Engineer: A phenylalanine juts from a helix at this site, right beside a serine. The target is an acyl carrier protein from Acidobacteriota, and the binder is a nanobody.

Target: MTPTQETIRQTLAPMALAPLPDDEEVSLFEAGVLDSFGLLEAIARLETAFGVKVPDADLVPRRFETLGKIERYFESRRSVAAG

Starting nanobody: QVQLQESGGGLVAAGGSLRLSCAASGNIYKVLAMGWYRQAPGKERELVASILNEELINYADSVKGRFTISRDNAKNTVYLAMASLKPEDTAVYYCAAVVILNGIIDYEPSDSKKYWGQGTQVTVSS

Modelled complex:
């Protein structure tokens, strides 16, 4: 498990509506982990945890549907902020 | 600076239908998500249905197949069509919305605020 994925899981676990899946490619929405309000809360918490901002243009639910997609998104945002 | 106004509640016989509406008004740049919660006497408020960008729709297991959430973004209004109502659906139904207020440029999710309506009573008689 990468440090990024560990941070994501630690950030989301307290607010998750169901157990976080071990498989990073399982839909968090279909698994009942996050709903529409939960997704917005999750992104806000992740912004704080990673110190990056998620612009409105990126607020597409499919972009954040799985733990793997979330990891790839925030890794890409950190690379841009660092560069 | 944002008000949510529910309507459409009332008394209905078991098996009946109701349609709830909730309009958001005020100092709104964008409504990100809207949804419905309910609270029965002696119980905690629970999510009934929610909708984000018309793409992510969630329902409580107890209402799946009977309730339908929809949204009119031009009017900042959310609807809950309730069919096959049961006495267990009796509760105060609250509208909720996550909103970006006017004056925020280059907004992000952490700039949003959640607002609640005053609630509308739904009573389903057996």
């Amino acid at each position: 498990m990468t440090p990024t994925q560990e941070t994501i899981r630690q950030t989301l676990a307290p607010m998750a509506l169901a157990p976080l899946p071990d498989d990073e490619e399982v839909s968090l929405f279909e698994a009942g982990v996050l709903d529409s309000f939960g997704l917005l809360e999750a992104i806000a918490r992740l912004e704080t945890a990673f110190g990056v901002k998620v612009p409105d243009a990126d607020l597409v639910p499919r972009r954040f549907e799985t733990l793997g997609k979330i990891e790839r998104y925030f890794e890409s945002r950190r690379s841009v902020a660092a560069g | 600076q944002v008000q949510l106004q529910e309507s459409g509640g009332g008394l209905v016989a078991a098996g009946g239908s109701l349609r709830l509406s909730c309009a958001a008004s005020g100092n709104i740049y964008k409504v990100l998500a809207m949804g419905w919660y309910r609270q029965a006497p002696g119980k905690e408020r629970e999510l009934v249905a929610s909708i984000l960008n018309e793409e992510l729709i969630n329902y409580a297991d107890s209402v799946k197949g009977r309730f339908t959430i929809s949204r009119d973004n031009a009017k900042n209004t959310v609807y809950l069509a309730m069919a096959s109502l049961k006495p267990e659906d009796t509760a105060v139904y609250y509208c909720a919305a996550v909103v970006i207020l006017n004056g925020i440029i280059d907004y992000e999710p952490s700039d949003s605020k959640k607002y609640w309506g005053q609630g509308t009573q739904v009573t389903v008689s057996s």

How do they meet?

Analyst: All structures and outcomes here are computed, and none is measured. Numbering runs sequentially along each chain, with no antibody scheme. That phenylalanine, target Phe37, is surrounded by binder Ala33, Tyr37, Leu47, Ser50, Ala96, Val98 and Lys114. CDR2 hydrogen-bonds to target Ser36 and covers nearby nonpolar residues, while CDR3 reaches the target's charged Glu47, Lys53 and Asp56. Each round edits the working design, the best so far.

Engineer: Round 1 pairs L52V and E55D in CDR2. Leu52 touches target Ser36, Leu40 and Pro61, and Glu55 forms a salt bridge with target Arg62. Do they damage the interface?

Analyst: Yes, binding likely suffers, and no reliable pose emerges. Both side chains get shorter and may fall short of their partners, but either could be responsible. The starting design stays.

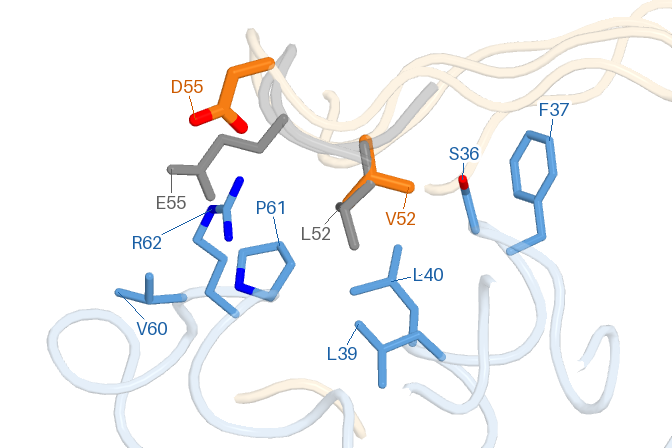
L52V and E55D near target Ser36, Leu40, Pro61 and Arg62, with old side chains gray, new ones orange and target residues blue. These views use one predicted model apiece and draw its polar contacts as dashes; the text follows the consensus of the predictions, so the two can differ.

Engineer: Round 2 is Y107R in CDR3, where the tyrosine hydrogen-bonds to target Asp56 and lies against it. Tell me whether that affects binding.

Analyst: It seems to: predicted binding improves. Arg107 only grazes Asp56, while binder Asp106 gains contact with target Lys53. A positive charge may suit the acidic residues nearby, though the contacts don't establish that. Y107R enters the working design.

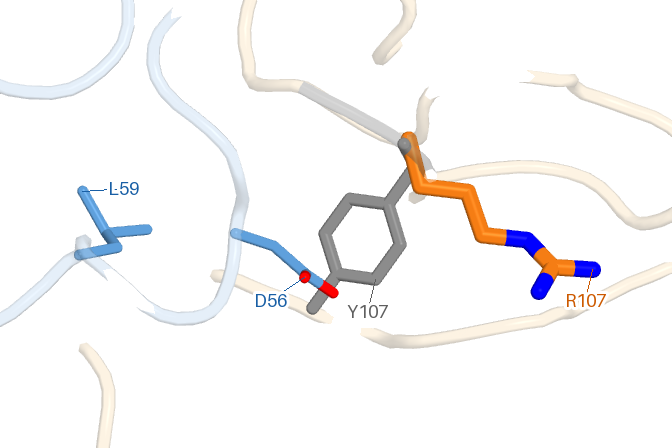
Y107R beside target Asp56 and Leu59.

Engineer: Round 3 is K30F in CDR1. Lys30 pairs with target Asp56 in the starting design but has no steady partner now. Say what this does to the interaction.

Analyst: It loosens the modelled interaction greatly, leaving no trustworthy pose. Lost contacts can't explain that, though a greasy ring may suit this acidic neighborhood less than lysine does. Lys30 stays.

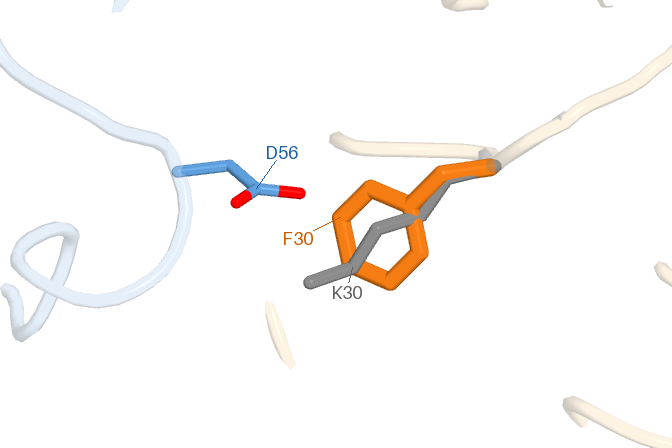
K30F near target Asp56, with the variant laid onto the earlier pose.

Engineer: Round 4 is L56Q in CDR2. Leu56 rests on target Phe29, Ser36, Leu39 and Pro61, and its backbone hydrogen-bonds to Ser36. What does that do to affinity?

Analyst: It lowers predicted affinity sharply, and the binder finds no convincing placement. A polar amide is probably a poor substitute for leucine on this largely nonpolar patch. Leu56 stays.

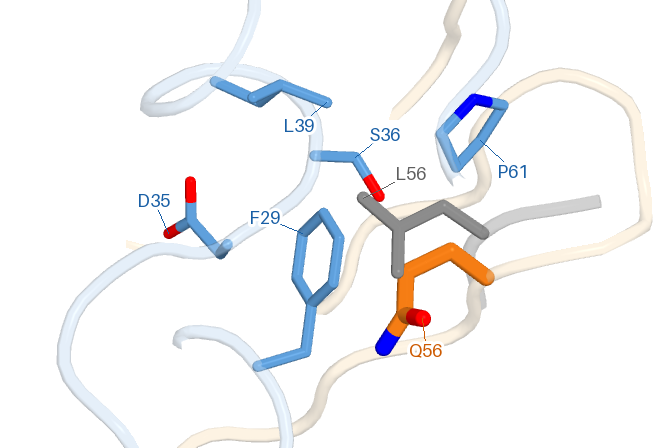
L56Q among target Phe29, Ser36, Leu39 and Pro61.

Engineer: Round 5 is L52F. The leucine currently meets target Ser36, Leu39, Leu40 and Pro61. Should I expect binding to stay intact or change?

Analyst: Expect a change for the better. Phe52 keeps that packing and extends it to target Leu59, so the ring probably fills the nonpolar hollow more completely. Binder Asn53 trades its bond to target Leu59's backbone for contact with Pro61, and binder Glu55 gains a hydrogen bond to target Arg62's backbone. L52F joins the working design.

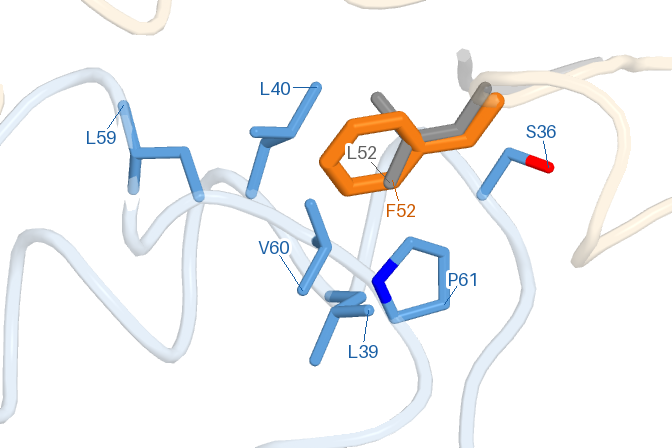
L52F among target Ser36, Leu39, Leu40, Leu59 and Pro61.

Engineer: Round 6 combines L56Y and R107L. Leu56 sits on the target's Phe29 patch, and Arg107 by now pairs with target Glu47 and touches Leu59. What's that likely to do to binding?

Analyst: Likely diminish it greatly. Tyr56 gains a hydrogen bond to target Glu65 but stops packing against Ser36 and Leu39. Leu107 has no steady partner, and binder Glu108 loses its salt bridge to target Lys53. Poorer fit or lost charge pairing could each be the cause. Neither edit is kept.

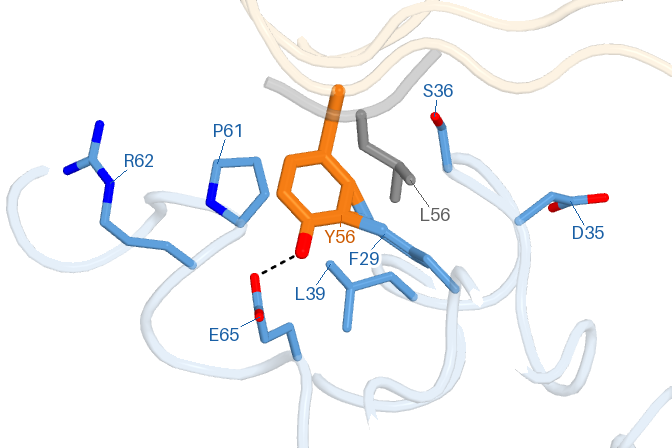
L56Y near target Phe29, Leu39, Pro61 and Glu65.

Engineer: Round 7 is A33M in CDR1, where the alanine lies against target Phe37. Does it damage the interface?

Analyst: Yes, binding likely suffers badly, with no dependable pose. Alanine's small size probably leaves room for the target's ring, and methionine would compete for that space. Ala33 stays.

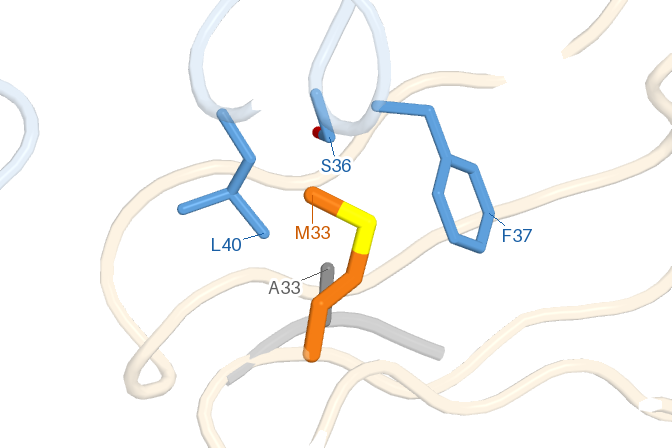
A33M beside target Ser36, Phe37 and Leu40.

Engineer: Round 8 is F52Y, adding a hydroxyl to the ring that contacts target Ser36, Leu39, Leu40, Leu59 and Pro61. Tell me whether binding is affected.

Analyst: It seems to be: predicted binding weakens greatly. Tyr52 keeps those neighbors and even hydrogen-bonds to Leu59's backbone, so the contacts don't explain the drop. Perhaps burying a hydroxyl costs more than the bond repays. Phe52 stays.

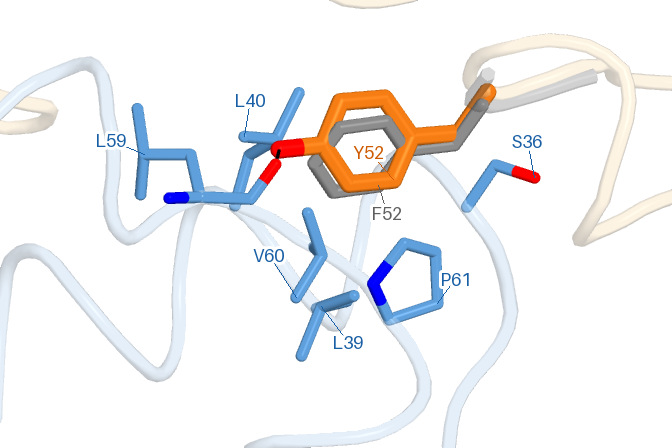
F52Y among target Leu39, Leu40, Leu59 and Pro61.

Engineer: Round 9 brings L32V in CDR1 and I100R in CDR3. Leu32 leans on target Leu40 and Leu59, and Ile100 on target Asp56. Say what they do to the interaction.

Analyst: They loosen it considerably in the prediction. Val32 still touches both leucines, and Arg100 gains a salt bridge with target Glu47 and a hydrogen bond to Val54's backbone. Binder Leu56 slips off target Leu39, so the fit may have shifted, but neither edit can be singled out. Both are dropped.

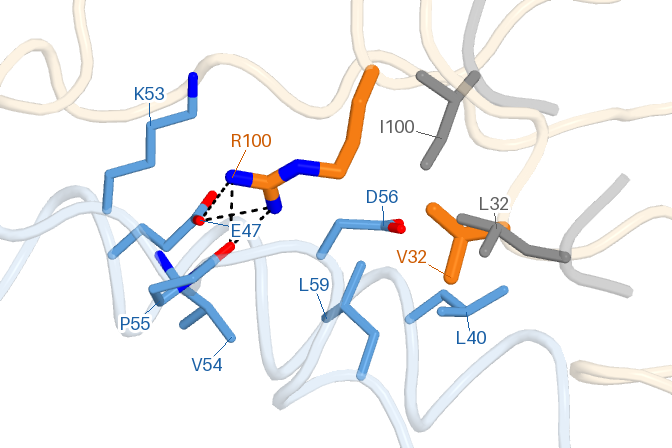
I100R and L32V near target Leu40, Glu47, Val54, Asp56 and Leu59.

Engineer: Round 10 is L32D alone, replacing that same leucine against target Leu40 and Leu59. What does it do to affinity?

Analyst: It lowers computed affinity steeply. Asp32 retains only Leu40, and binder Phe52 also loses target Leu59. A short, charged side chain probably makes a poor cover for these leucines and unsettles the neighboring packing. Leu32 stays.

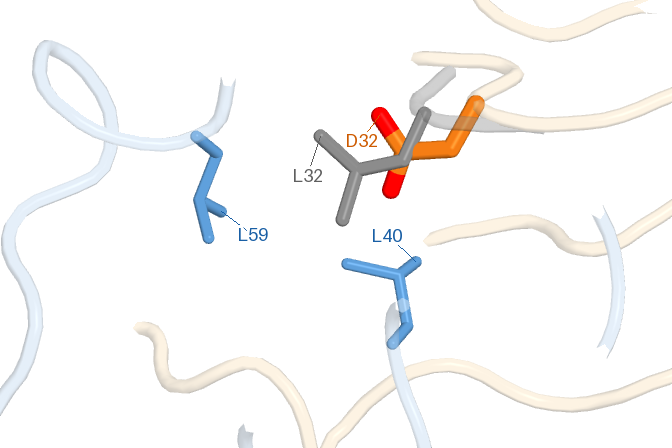
L32D beside target Leu40 and Leu59.

Engineer: Round 11 is P109I in CDR3, where the proline currently touches target Ala44. Should I expect binding to stay intact or change?

Analyst: Expect it to stay intact, at about the same level. Ile109 spreads across target Leu40, Ile43, Ala44, Glu47 and Leu59, and its backbone bonds to Val54's. Those gains may be offset by losing proline's rigidity. With no clear advantage, Pro109 stays.

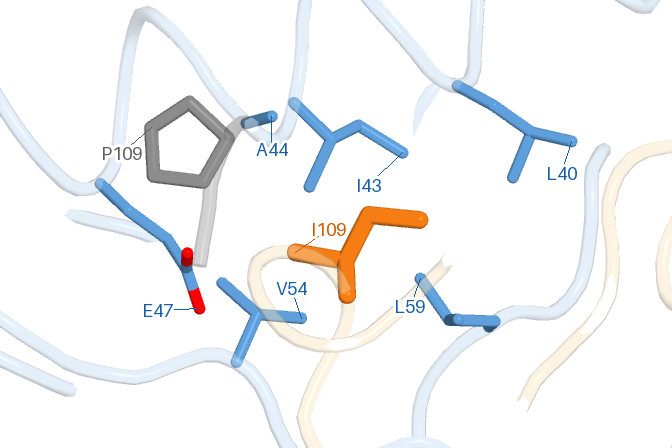
P109I near target Leu40, Ile43, Ala44, Glu47, Val54 and Leu59, with the old binder laid onto the new pose.

Engineer: Round 12 is I51T with L56S in CDR2. Ile51 only brushes target Ser36, while Leu56 covers target Phe29, Ser36, Leu39 and Pro61. What's the likely effect on binding?

Analyst: Likely a large loss. Thr51 is just as marginal a contact, and Ser56 keeps only Phe29, losing the backbone bond to Ser36 too. Uncovering that patch is a plausible cause, consistent with L56Q, though I51T may contribute. Neither is kept.

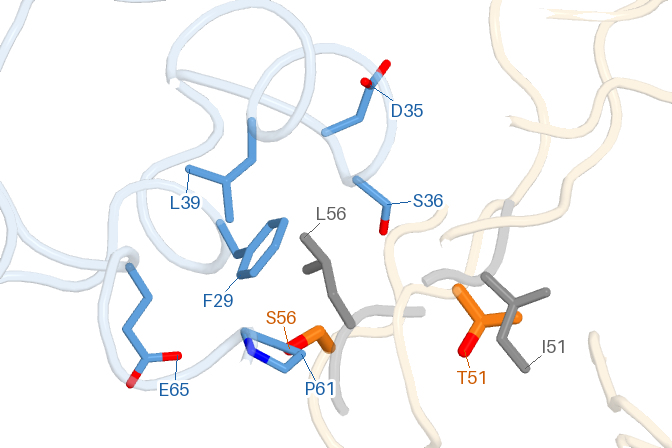
L56S and I51T near target Phe29, Ser36, Leu39 and Pro61.

Engineer: Round 13 is S112A in CDR3. The serine has only glancing contact with target Leu40, Glu41 and Ala44. Does this damage the interface?

Analyst: Yes, binding likely suffers heavily. Ala112 has no steady target contact, and binder Leu56 loses target Leu39. So little direct contact hardly explains the size of the loss; the hydroxyl may help shape the loop. Ser112 stays.

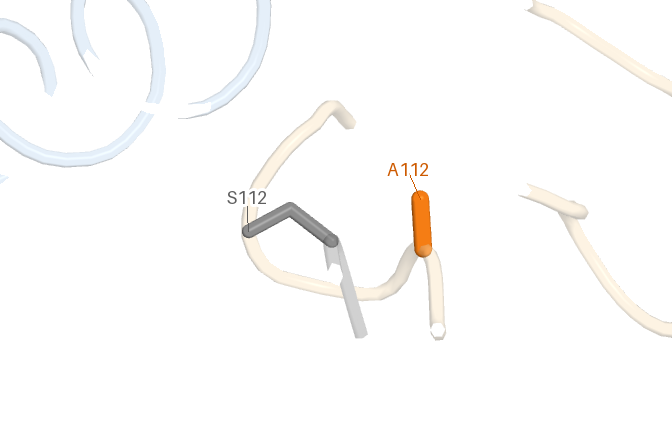
S112A, with the old binder laid onto the new pose and no target residue close enough to draw.

Engineer: Round 14 is F52N with L56G. Together the old residues cover target Phe29, Ser36, Leu39, Leu40, Leu59 and Pro61. Tell me whether that affects binding.

Analyst: It seems to: predicted binding weakens drastically, and no credible pose remains. The pair strips much of CDR2's nonpolar surface, which is the probable cause, though their shares can't be separated. Both are discarded.

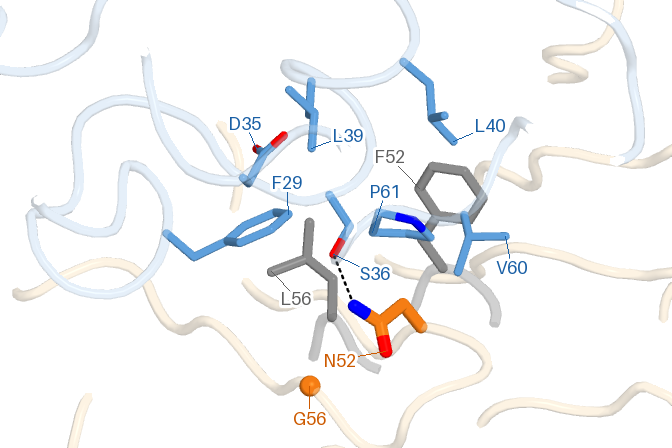
F52N and L56G near target Phe29, Ser36, Leu39, Leu40 and Pro61.

Engineer: Round 15 is A97Y with D106G in CDR3. Ala97 scarcely reaches target Phe37, and Asp106 lies against target Lys53. Say what they do to the interaction.

Analyst: They loosen the modelled interaction greatly. Tyr97 gains no real hold on Phe37, Gly106 loses Lys53, and binder Leu56 stops packing on target Ser36 and Leu39. Bulk at the loop's base or flexibility farther along could each distort it. Neither is carried forward.

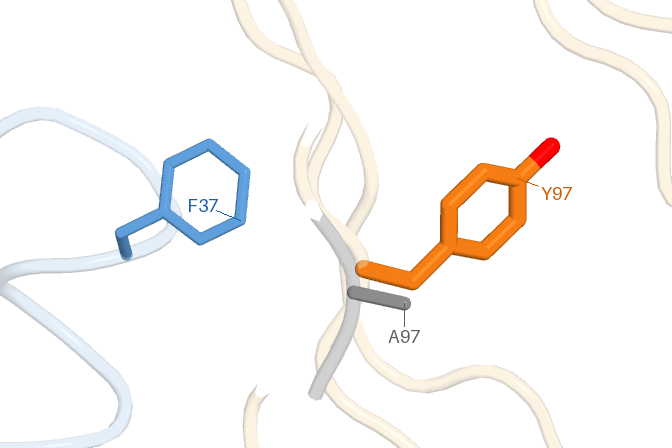
A97Y beside target Phe37.

Engineer: Round 16 is N58K in CDR2. Asn58 touches target Asp35 and hydrogen-bonds to both the side chain and backbone of Ser36. What does it do to affinity?

Analyst: It lowers predicted affinity severely. Lys58 touches Asp35 without forming a salt bridge, and the Ser36 bonds vanish. Binder Leu47 also loses target Phe37, and binder Phe52 loses Ser36. Asparagine's short amide, able to donate and accept hydrogen bonds, probably fits here in a way lysine cannot. Asn58 stays.

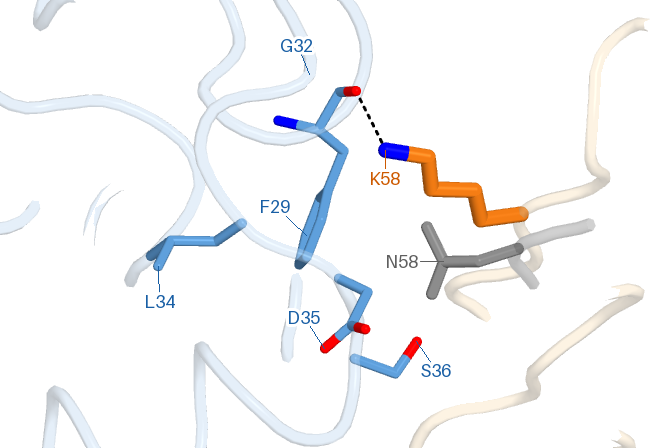
N58K near target Leu34, Asp35 and Ser36.

Engineer: Round 17 is F52Q, replacing the ring that sits among target Ser36, Leu39, Leu40, Leu59 and Pro61. Should I expect binding to stay intact or change?

Analyst: Expect a change much for the worse, with no well-defined pose. Taken with the tyrosine result, this suggests the hollow favors a wholly nonpolar side chain. Phe52 stays.

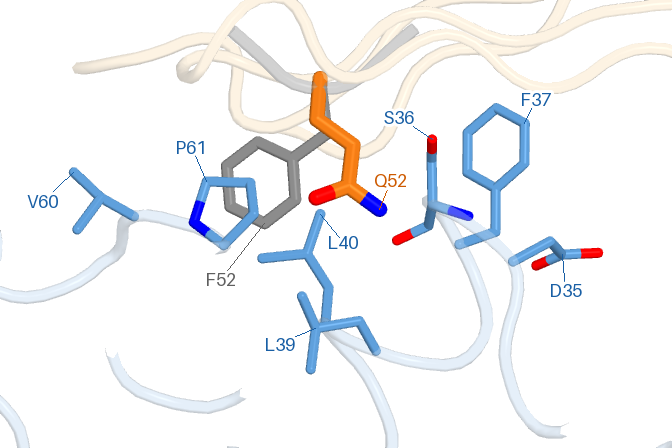
F52Q near target Ser36, Leu39, Leu40 and Pro61, with the variant laid onto the earlier pose.

Engineer: Round 18 combines N53D in CDR2 and E108S in CDR3. Asn53 touches target Pro61, and Glu108 forms a salt bridge with target Lys53. What's that likely to do to binding?

Analyst: Likely enhance it. Asp53 still touches Pro61, while Ser108 hydrogen-bonds to target Glu47 and stays against Lys53. Binder Tyr29 and the backbone of binder Arg107 gain hydrogen bonds to target Asp56, and binder Pro109 reaches target Ile43. Removing a negative charge near Glu47 may let CDR3 settle, but neither edit is tested alone. Both enter the working design.

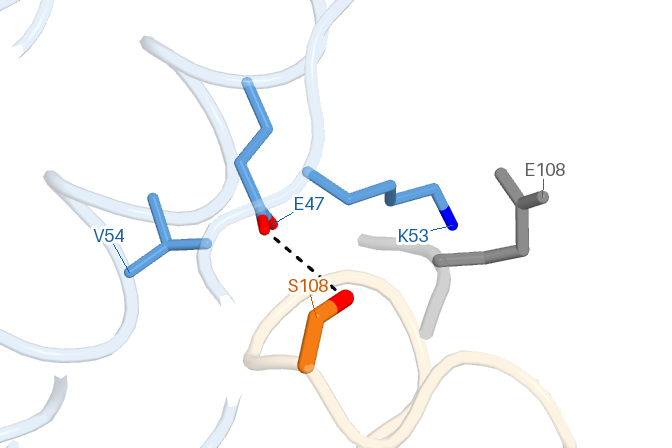
E108S near target Glu47, Lys53 and Val54, with the old binder laid onto the new pose.

Engineer: Round 19 is L32M. The leucine still rests on target Leu40 and Leu59. Does this damage the interface?

Analyst: Yes, binding likely suffers. Met32 touches both leucines, but binder Phe52 loses them. The longer side chain may displace the ring, suggesting that shape matters here as well as greasiness. Leu32 stays.

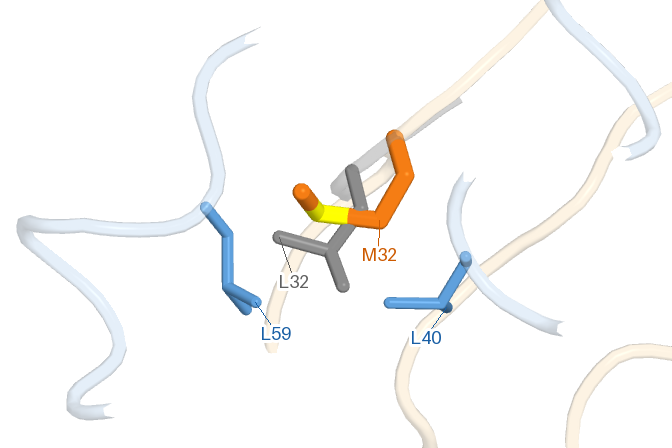
L32M beside target Leu40 and Leu59.

Engineer: Which design comes out best overall?

Analyst: The working design from round 18, carrying L52F, N53D, Y107R and E108S. Its interface is confidently modelled, and its predicted binding is far better than the starting design's.

Final nanobody: QVQLQESGGGLVAAGGSLRLSCAASGNIYKVLAMGWYRQAPGKERELVASIFDEELINYADSVKGRFTISRDNAKNTVYLAMASLKPEDTAVYYCAAVVILNGIIDRSPSDSKKYWGQGTQVTVSS

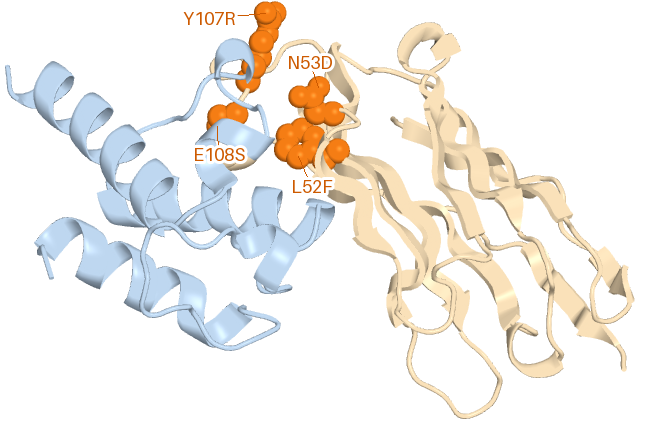
The whole final complex, with the target pale blue, the binder pale orange and side chains that differ from the start as orange spheres.

Engineer: So what does this target want from a binder?

Analyst: The predictions favor a roomy cradle for target Phe37, with a small residue at binder position 33. They favor preserving the hydrogen bonds to target Ser36, notably from binder Asn58. Over the nonpolar surface of target Phe29, Leu39, Leu40, Leu59 and Pro61, they prefer phenylalanine at binder position 52 and leucines at 32 and 56.

Toward target Glu47, Lys53 and Asp56, they favor a polar CDR3, with arginine at 107 and serine at 108, the latter supported only together with Asp53 in CDR2. Binder position 109 accepts proline or isoleucine.

They disfavor polar or charged groups on the nonpolar surface, bulk at binder position 33, and assuming that residues with little contact, such as binder Lys30 and Ser112, are free to change. Added hydrogen bonds and salt bridges don't guarantee better predicted binding; preserving the close fit around target Ser36 and Phe37 appears to matter more.